Side-chain swaps in a minibinder against a DUF5678 protein

The target, a DUF5678 domain-containing protein from a Chloroflexota bacterium: MLTVTLKPDMAEQINQMANSNQATAEDFVDSILRQHVRAFRREKIRAESNAFEEQKQSLLDQYRGEYVAVHEGKVIDHDPSLRALHLRVFAKLGHTPVLLKKVTDEPDRVLVFRSPKIVRNGA

The starting binder, 90 residues long: MELTDEEIIELFYNDIDGIVEWVAKNPKAFKDVLERGDLDIGLDDEQQDLFTFFLDLFEKSGKLYESKSIRKLIEKHPEAFAKIIKEFQQ

Folding the sequences together gives this model.
Amino acid sequence: MLTVTLKPDMAEQINQMANSNQATAEDFVDSILRQHVRAFRREKIRAESNAFEEQKQSLLDQYRGEYVAVHEGKVIDHDPSLRALHLRVFAKLGHTPVLLKKVTDEPDRVLVFRSPKIVRNGA
Amino acid sequence: MELTDEEIIELFYNDIDGIVEWVAKNPKAFKDVLERGDLDIGLDDEQQDLFTFFLDLFEKSGKLYESKSIRKLIEKHPEAFAKIIKEFQQ
């Protein structure tokens, strides 16, 4: 469990902001922290993806057809099974952001789950 | 609606009920995501459980991962899960 103490001026501002959003201070802070954690994870995974691409030829030489786990710019584990790799990495590093990616020659593709022209769910 | 791998992961992270329904409607697209990897899934225990369940289907492990969170999701989305299981078993 992590507990933090806010300095009085920050605590006052957080209380005012939470009240303006009709939320408790706890819920307001939790929402902000979750947004920050998500942004941090995205940025780390983007960096790991760049590191993967920089090493891609070497990875093809060593791990073609396997999944690799990339952390801090390095391959820390690999497995032909994404499930086995995922479970080992989670057991070792918990919720730490780690890129899991299959090593193939195929270029990355934009996934199209339908032929979008306009976002239909905005109304 | 075209989604990148990052957008699919963001949906997974932000809306676990939504990703279940999306996978049910887009099973082939999700299989392609799993085939490539390029994933950061399992930000909390519920997301971890769901991802493990999908991996059991994807790799045809013969047993599907079970947990309280999976059971609750199936109860919320019975038709979606039935479709997902059927589509991944083909």
């Amino acid at each position: 469990m992590l507990t933090v103490t806010l300095k009085p001026d920050m605590a006052e501002q957080i209380n005012q902001m939470a009240n303006s959003n009709q939320a408790t201070a706890e819920d307001f802070v939790d929402s902000i922290l979750r947004q920050h954690v998500r942004a941090f994870r995205r940025e780390k995974i983007r960096a790991e993806s760049n590191a993967f691409e920089e090493q891609k030829q070497s990875l093809l030489d060593q791990y073609r057809g396997e999944y690799v786990a990339v952390h801090e710019g390095k391959v820390i584990d690999h497995d032909p099974s994404l499930r086995a790799l995922h479970l080992r990495v989670f057991a070792k590093l918990g919720h730490t952001p780690v890129l899991l990616k299959k090593v193939t020659d195929e270029p990355d593709r934009v996934l199209v789950f339908r032929s979008p022209k306009i976002v239909r769910n905005g109304a | 609606m075209e989604l990148t791998d990052e957008e699919i992961i963001e949906l997974f992270y932000n809306d676990i009920d939504g990703i279940v329904e999306w996978v049910a409607k887009n099973p082939k697209a999700f299989k392609d995501v799993l085939e490539r990897g390029d994933l950061d899934i399992g930000l909390d225990d519920e997301q971890q459980d769901l991802f493990t369940f999908f991996l059991d289907l994807f790799e045809k492990s013969g047993k599907l991962y079970e947990s309280k969170s999976i059971r609750k999701l199936i109860e919320k989305h019975p038709e979606a899960f039935a479709k997902i299981i059927k589509e991944f078993q083909q």

The site had three main parts. Binder helix 1 faced an arginine-rich target helix bearing R38 and R42. The end of binder helix 3 and a short binder strand ran alongside target L100, K101 and K102. Binder helix 4 lay against target S81, L82, R83, H86 and F90.

All structures, and all verdicts on whether binding rose, fell or held, came from computation rather than experiment. Each trial swapped binder residues in the template, meaning the best design up to that point.

Trial 1. N26→L, in a loop, was paired with V33→W, in helix 3. Neither original residue touched the target consistently. The variant scored far below the template and could not be placed reliably on the target. Lost contacts do not explain this. The new hydrophobic side chains may have disturbed the binder's own fold, but neither swap can be singled out.

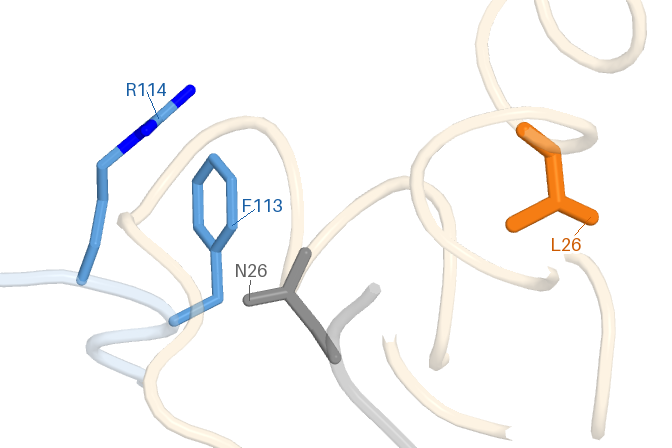
N26→L, with the variant laid onto the template's pose near target F113 and R114; in close-ups the old side chain is gray, the new one orange and target residues blue. Here and below, any dashes link polar atoms that lie close in one sampled model; some don't hold up in repeat predictions, and the text doesn't count them.

Trial 2. E35→P replaced a helix 3 glutamate whose backbone hydrogen-bonded to target Y67 and whose side chain lay against target K102 in a salt bridge. Predicted affinity decreased, and the binding arrangement became uncertain. Proline has no charge to offer the lysine and restricts the backbone, either of which could account for the loss.

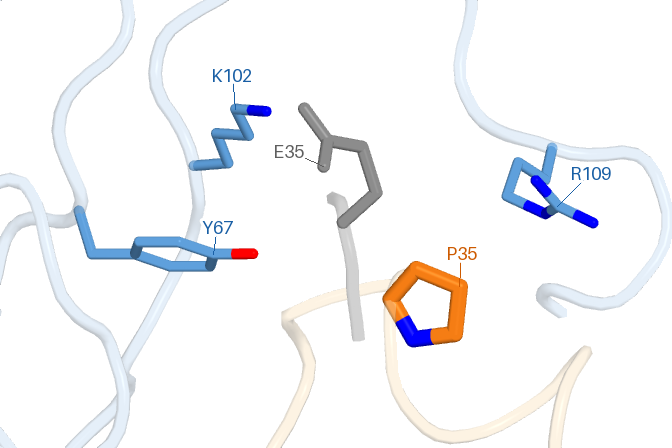
E35→P, with target Y67, K102 and R109.

Trial 3. L39→Y and L55→E were made together. Binder L39 shared a backbone hydrogen bond with target L100, while L55 rested against target L82, R83 and H86. The pair was predicted to bind much more weakly, and no dependable complex emerged. Burying a carboxylate against target L82 could be costly, though the tyrosine may also have contributed.

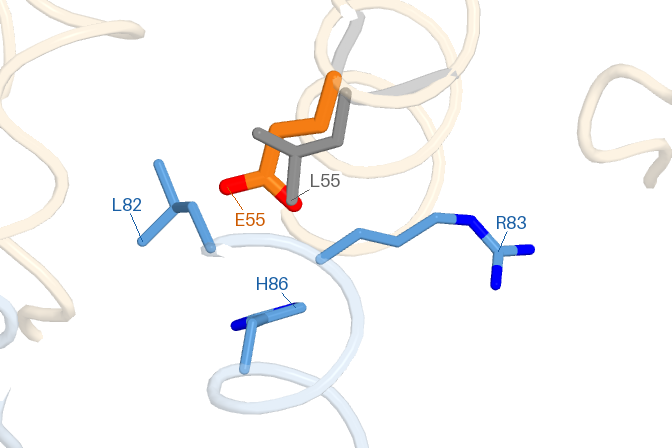
L55→E, with the variant laid onto the template's pose beside target L82, R83 and H86.

Trial 4. F58→M and E59→P altered neighbors in helix 4. F58 only grazed target Y67, whereas E59 lay against target S81 and R83 and hydrogen-bonded to S81 and the backbone of L82 and R83. This variant scored below the template, with its position on the target unresolved. Proline cannot supply those side-chain bonds and tends to break helices, but the two swaps were not separated.

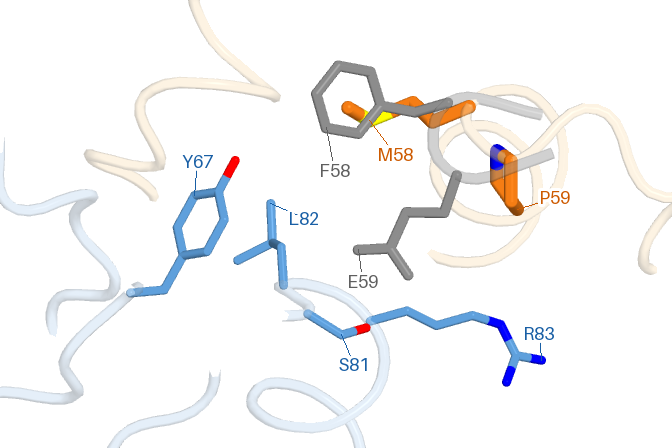
E59→P and F58→M, with target Y67, S81, L82 and R83.

Trial 5. D56→Y changed a helix 4 aspartate that lay against target R83 and formed a salt bridge with it. Predicted affinity decreased sharply, and the model gave no trustworthy docking. Tyrosine can stack on arginine, but here that apparently could not replace a compact negative charge.

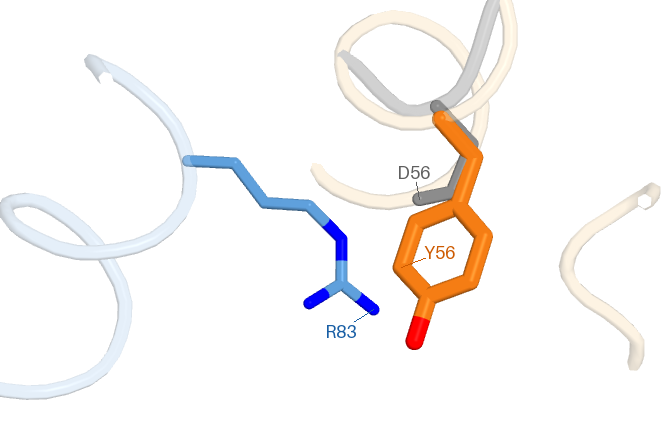
D56→Y, with the variant laid onto the template's pose next to target R83.

Trial 6. M1→S changed the binder's first residue, which had no lasting contact with the target. The variant scored about level with the template and was not kept. Serine made no lasting contact either, as might be expected of a loose terminus, although the binder shifted and its Q48 no longer rested against target H86.

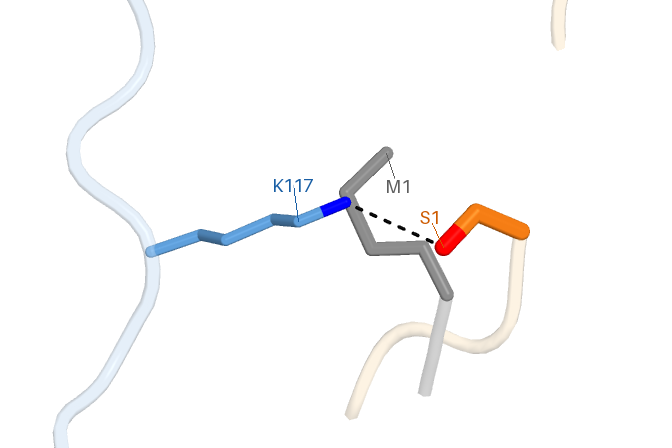
M1→S, with the old binder laid onto the new pose and target K117 drawn.

Trial 7. L3→M exchanged a loop leucine that just brushed target L111. Predicted affinity was essentially unchanged, so leucine stayed. Methionine brushed target F113 instead, and binder Q48 again eased away from target H86. One marginal hydrophobic contact seemed as good as another.

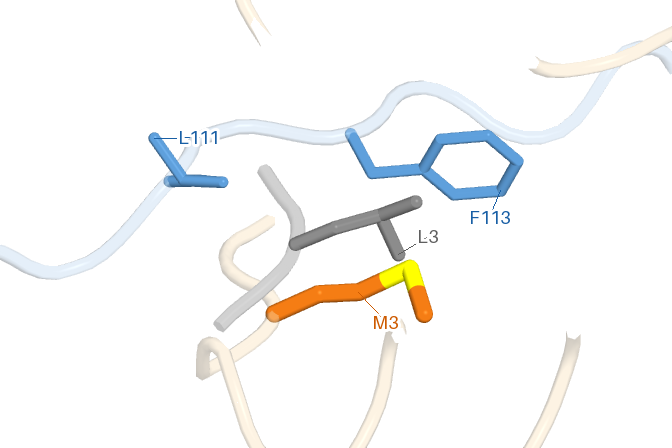
L3→M, with target L111 and F113.

Trial 8. D56→W put tryptophan in place of the aspartate paired with target R83. The design was predicted to bind far more weakly, and its placement was unreliable. Both aromatic replacements removed the charge and added bulk, so either the missing salt bridge or crowding could be responsible.

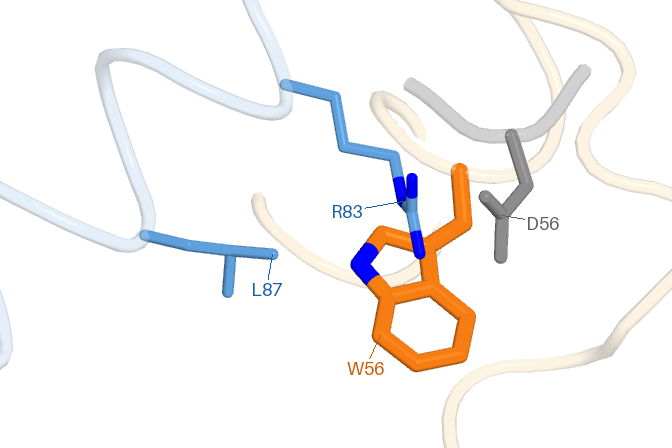
D56→W, with target R83 and L87.

Trial 9. D44→N neutralized a loop aspartate that made only glancing contact with target H95. The variant scored much the same as the template, which was retained. Asparagine kept that faint contact, suggesting that this charge mattered little.

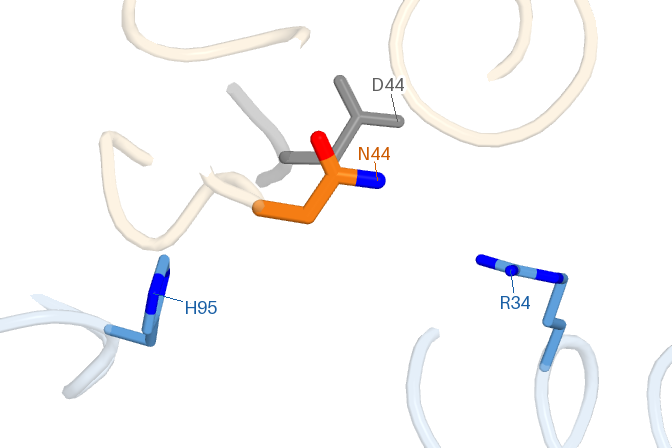
D44→N, with target R34 and H95.

Trial 10. R36→W replaced a helix 3 arginine that made a backbone hydrogen bond to target K102 and sat near the like charge of target R109. It scored below the template and yielded no well-defined complex. Any relief from repulsion was apparently outweighed, perhaps because the large ring fitted poorly where the two backbones met.

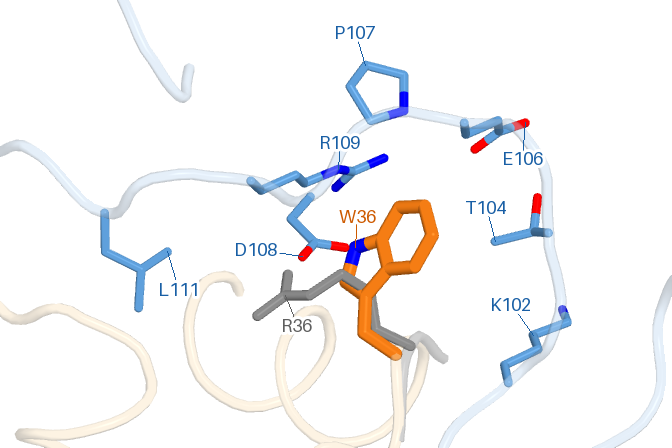
R36→W, with target K102, D108, R109 and nearby residues.

Trial 11. Q48→H changed a helix 4 glutamine that hydrogen-bonded to target H86 and leaned on both H86 and F90. Predicted affinity increased, and this became the template. Histidine made the same contacts, so they alone do not explain the gain. Its flat, more rigid ring may fit the two target rings better while still offering a hydrogen bond.

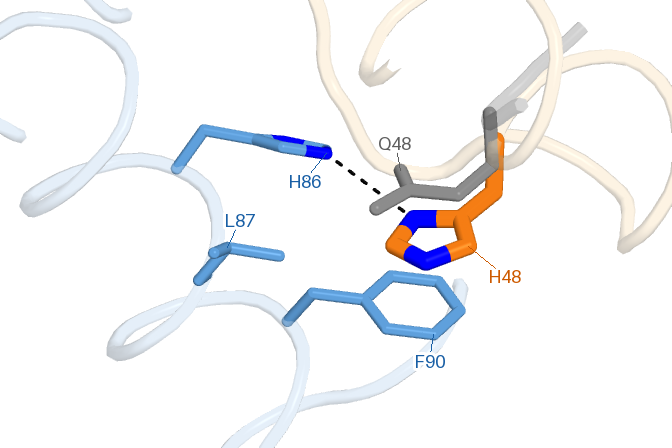
Q48→H, with target H86, L87 and F90.

Trial 12. L39→Y was combined with H48→D. In this template, binder L39 lightly touched target V98, L99 and L100, and H48 engaged target H86 and F90. The combination was predicted to bind more weakly. Y39 reached target L82 and made a backbone bond to L100. D48 kept the hydrogen bond to target H86 but no longer nestled against either ring, and binder E35 lost close contact with target K102. The lost ring contacts are a plausible cause, though tyrosine was never tested alone.

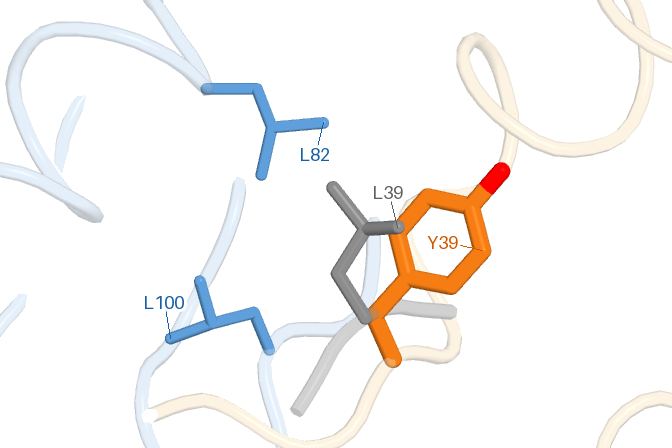
L39→Y, with target L82 and L100.

Trial 13. Y13→F came with S61→Q. Y13, in helix 1, lay against target R38 and hydrogen-bonded to R41, while loop residue S61 scarcely reached target R83. The variant scored above the template, and both swaps were carried forward. F13 lay against target R38 and R41, and Q61 against R83. Binder L34 also gained contact with target L82, although binder D5 lost a salt bridge to target R109 and binder E35 and D56 fitted their partners less closely. Better coverage of the arginines may have helped, but the credit cannot be divided.

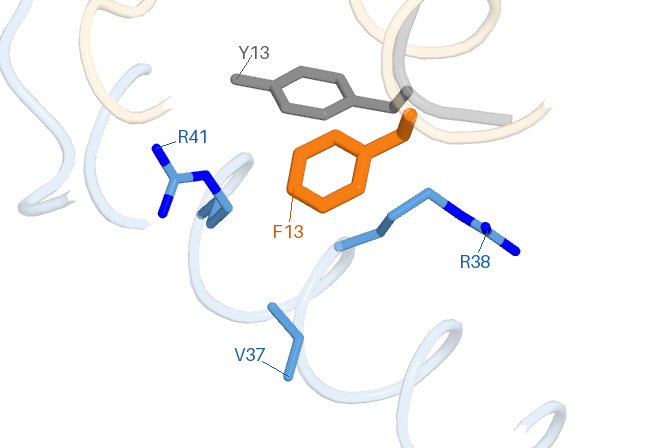
Y13→F, with target V37, R38 and R41.

Trial 14. I41→S shrank a loop isoleucine that sat against target H86 and L100. This design was predicted to bind more tightly and became the template. Serine stayed against target L100, hydrogen-bonded to H86 and gained a backbone bond to V98. The small polar residue probably let the two backbones approach. That seemed to outweigh three losses: binder F13 against target R38, binder H48 against target H86, and a hydrogen bond from binder D45 to target H95.

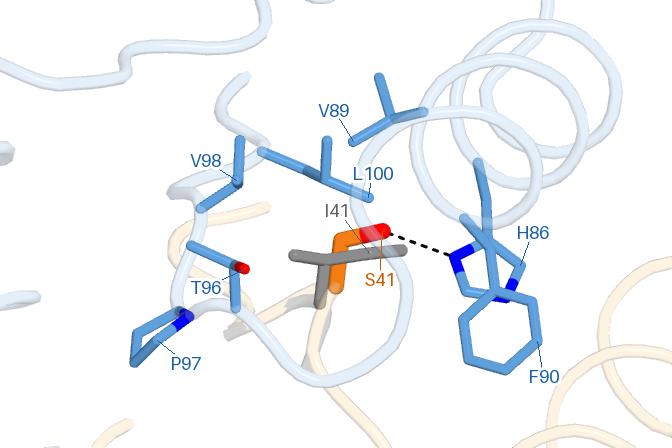
I41→S, with target H86, V98, L100 and their neighbors.

Trial 15. L39→I changed the strand leucine whose backbone bonded to target L100. Predicted affinity held about steady, and the swap was dropped. Isoleucine kept that bond and met target L82 and L100, while binder D5 and V33 gained contacts with target R109. However, binder E35, R36 and D38 lost their backbone bonds to the target, so gains and losses may have canceled.

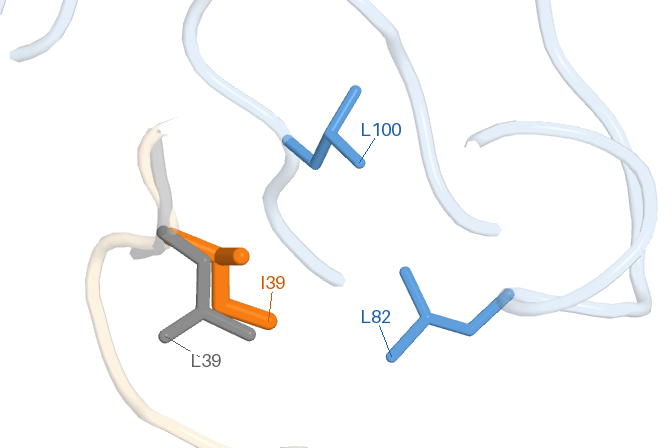
L39→I, with target L82 and L100.

Trial 16. N14→D added a negative charge where the helix 1 asparagine touched and hydrogen-bonded to target R38. The variant scored on a par with the template and was set aside. Aspartate formed a salt bridge with R38, and binder E2 picked up contact with target V112. A surface salt bridge competes with water, so it may have been worth little more than the bond it replaced.

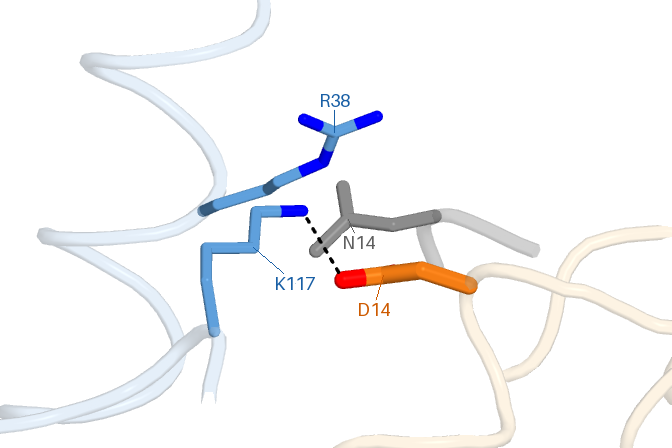
N14→D, with target R38 and K117.

Trial 17. E6→D shortened a helix 1 glutamate that had no persistent target contact in this template. Predicted affinity showed no clear change, and glutamate remained. D6 formed a salt bridge with target R46, and binder D5, R36 and D38 gained polar contacts with target R109, K101 and S49, respectively. The same backbone bonds were lost as in trial 15, perhaps offsetting these gains.

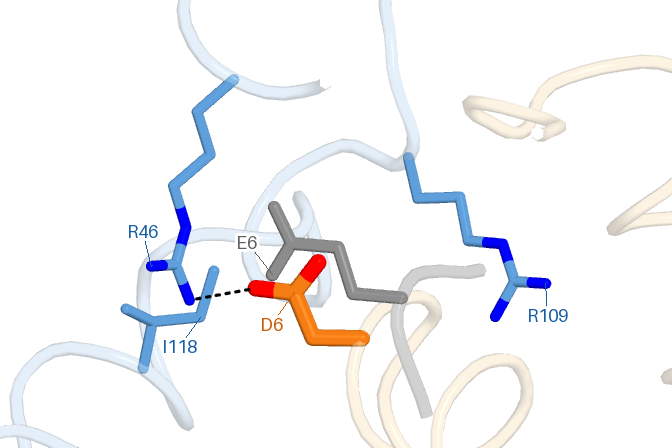
E6→D, with target R46, R109 and I118.

Trial 18. H48→I replaced the histidine that hydrogen-bonded to target H86 and rested on F90. The design scored below the template. Isoleucine kept the F90 contact but could not make the hydrogen bond. The binder shifted, gaining contacts with target R109, L111 and F113 while losing the backbone bonds of its E35, R36 and D38. Together with the glutamine and aspartate results, this suggested that position 48 works best with both a polar group and a ring.

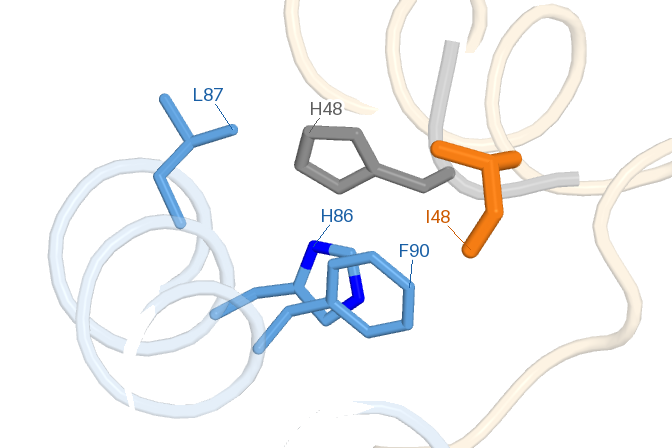
H48→I, with target H86, L87 and F90.

Trial 19. E59→G removed the side chain that hydrogen-bonded to target S81 and the backbone of L82 and R83. Predicted affinity decreased. Glycine made no lasting target contact, although binder H48 settled back against target H86. The glutamate probably capped the start of the target helix, where exposed backbone NH groups welcome a carboxylate. Neither glycine nor the proline of trial 4 could do that, and both are poor helix formers.

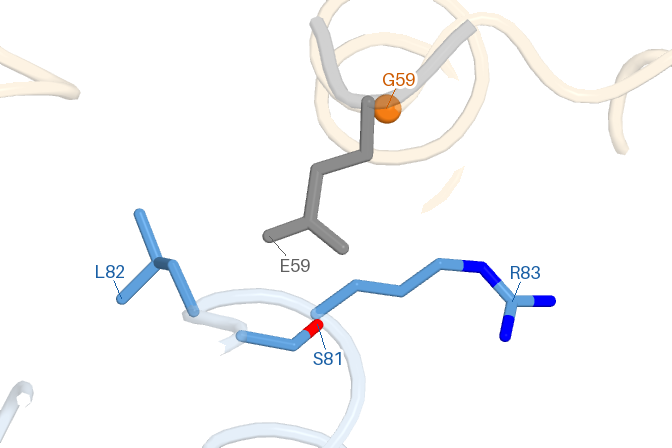
E59→G, with target S81, L82 and R83.

The best design overall came from trial 14 and carried Y13→F, I41→S, Q48→H and S61→Q. It scored far above the starting binder, and its interface was predicted with confidence.

The final binder: MELTDEEIIELFFNDIDGIVEWVAKNPKAFKDVLERGDLDSGLDDEQHDLFTFFLDLFEKQGKLYESKSIRKLIEKHPEAFAKIIKEFQQ

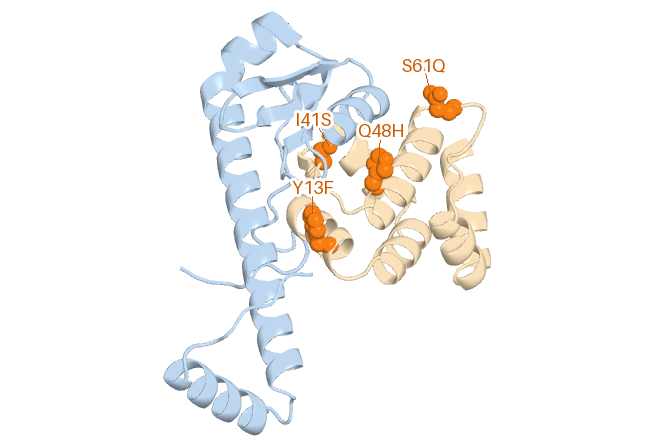
The final complex, with the target pale blue, the binder pale orange and side chains that differ from the start as orange spheres.

Against this target, the predictions favored a binder that pairs backbones along target V98 to K102 and lays a helix across S81 to F90. On that helix they favored histidine at 48 for target H86 and F90, a compact acid at 56 for R83, and glutamate at 59 for S81 and the backbone beyond it. At binder position 41, a small hydrogen-bonding serine was preferred to isoleucine. Glutamate at 35 suited target K102, and leucine at 55 appeared to suit target L82, though it was never changed alone. F13 and Q61, lying against target arginines, were supported only as a pair.

The predictions disfavored aromatics at binder position 56, tryptophan at 36, proline at 35, isoleucine at 48 and glycine at 59. They were largely indifferent to the swaps at the N-terminus and at 44, to isoleucine at 39, and to extra salt bridges from helix 1, even though this face of the target is rich in positive charge.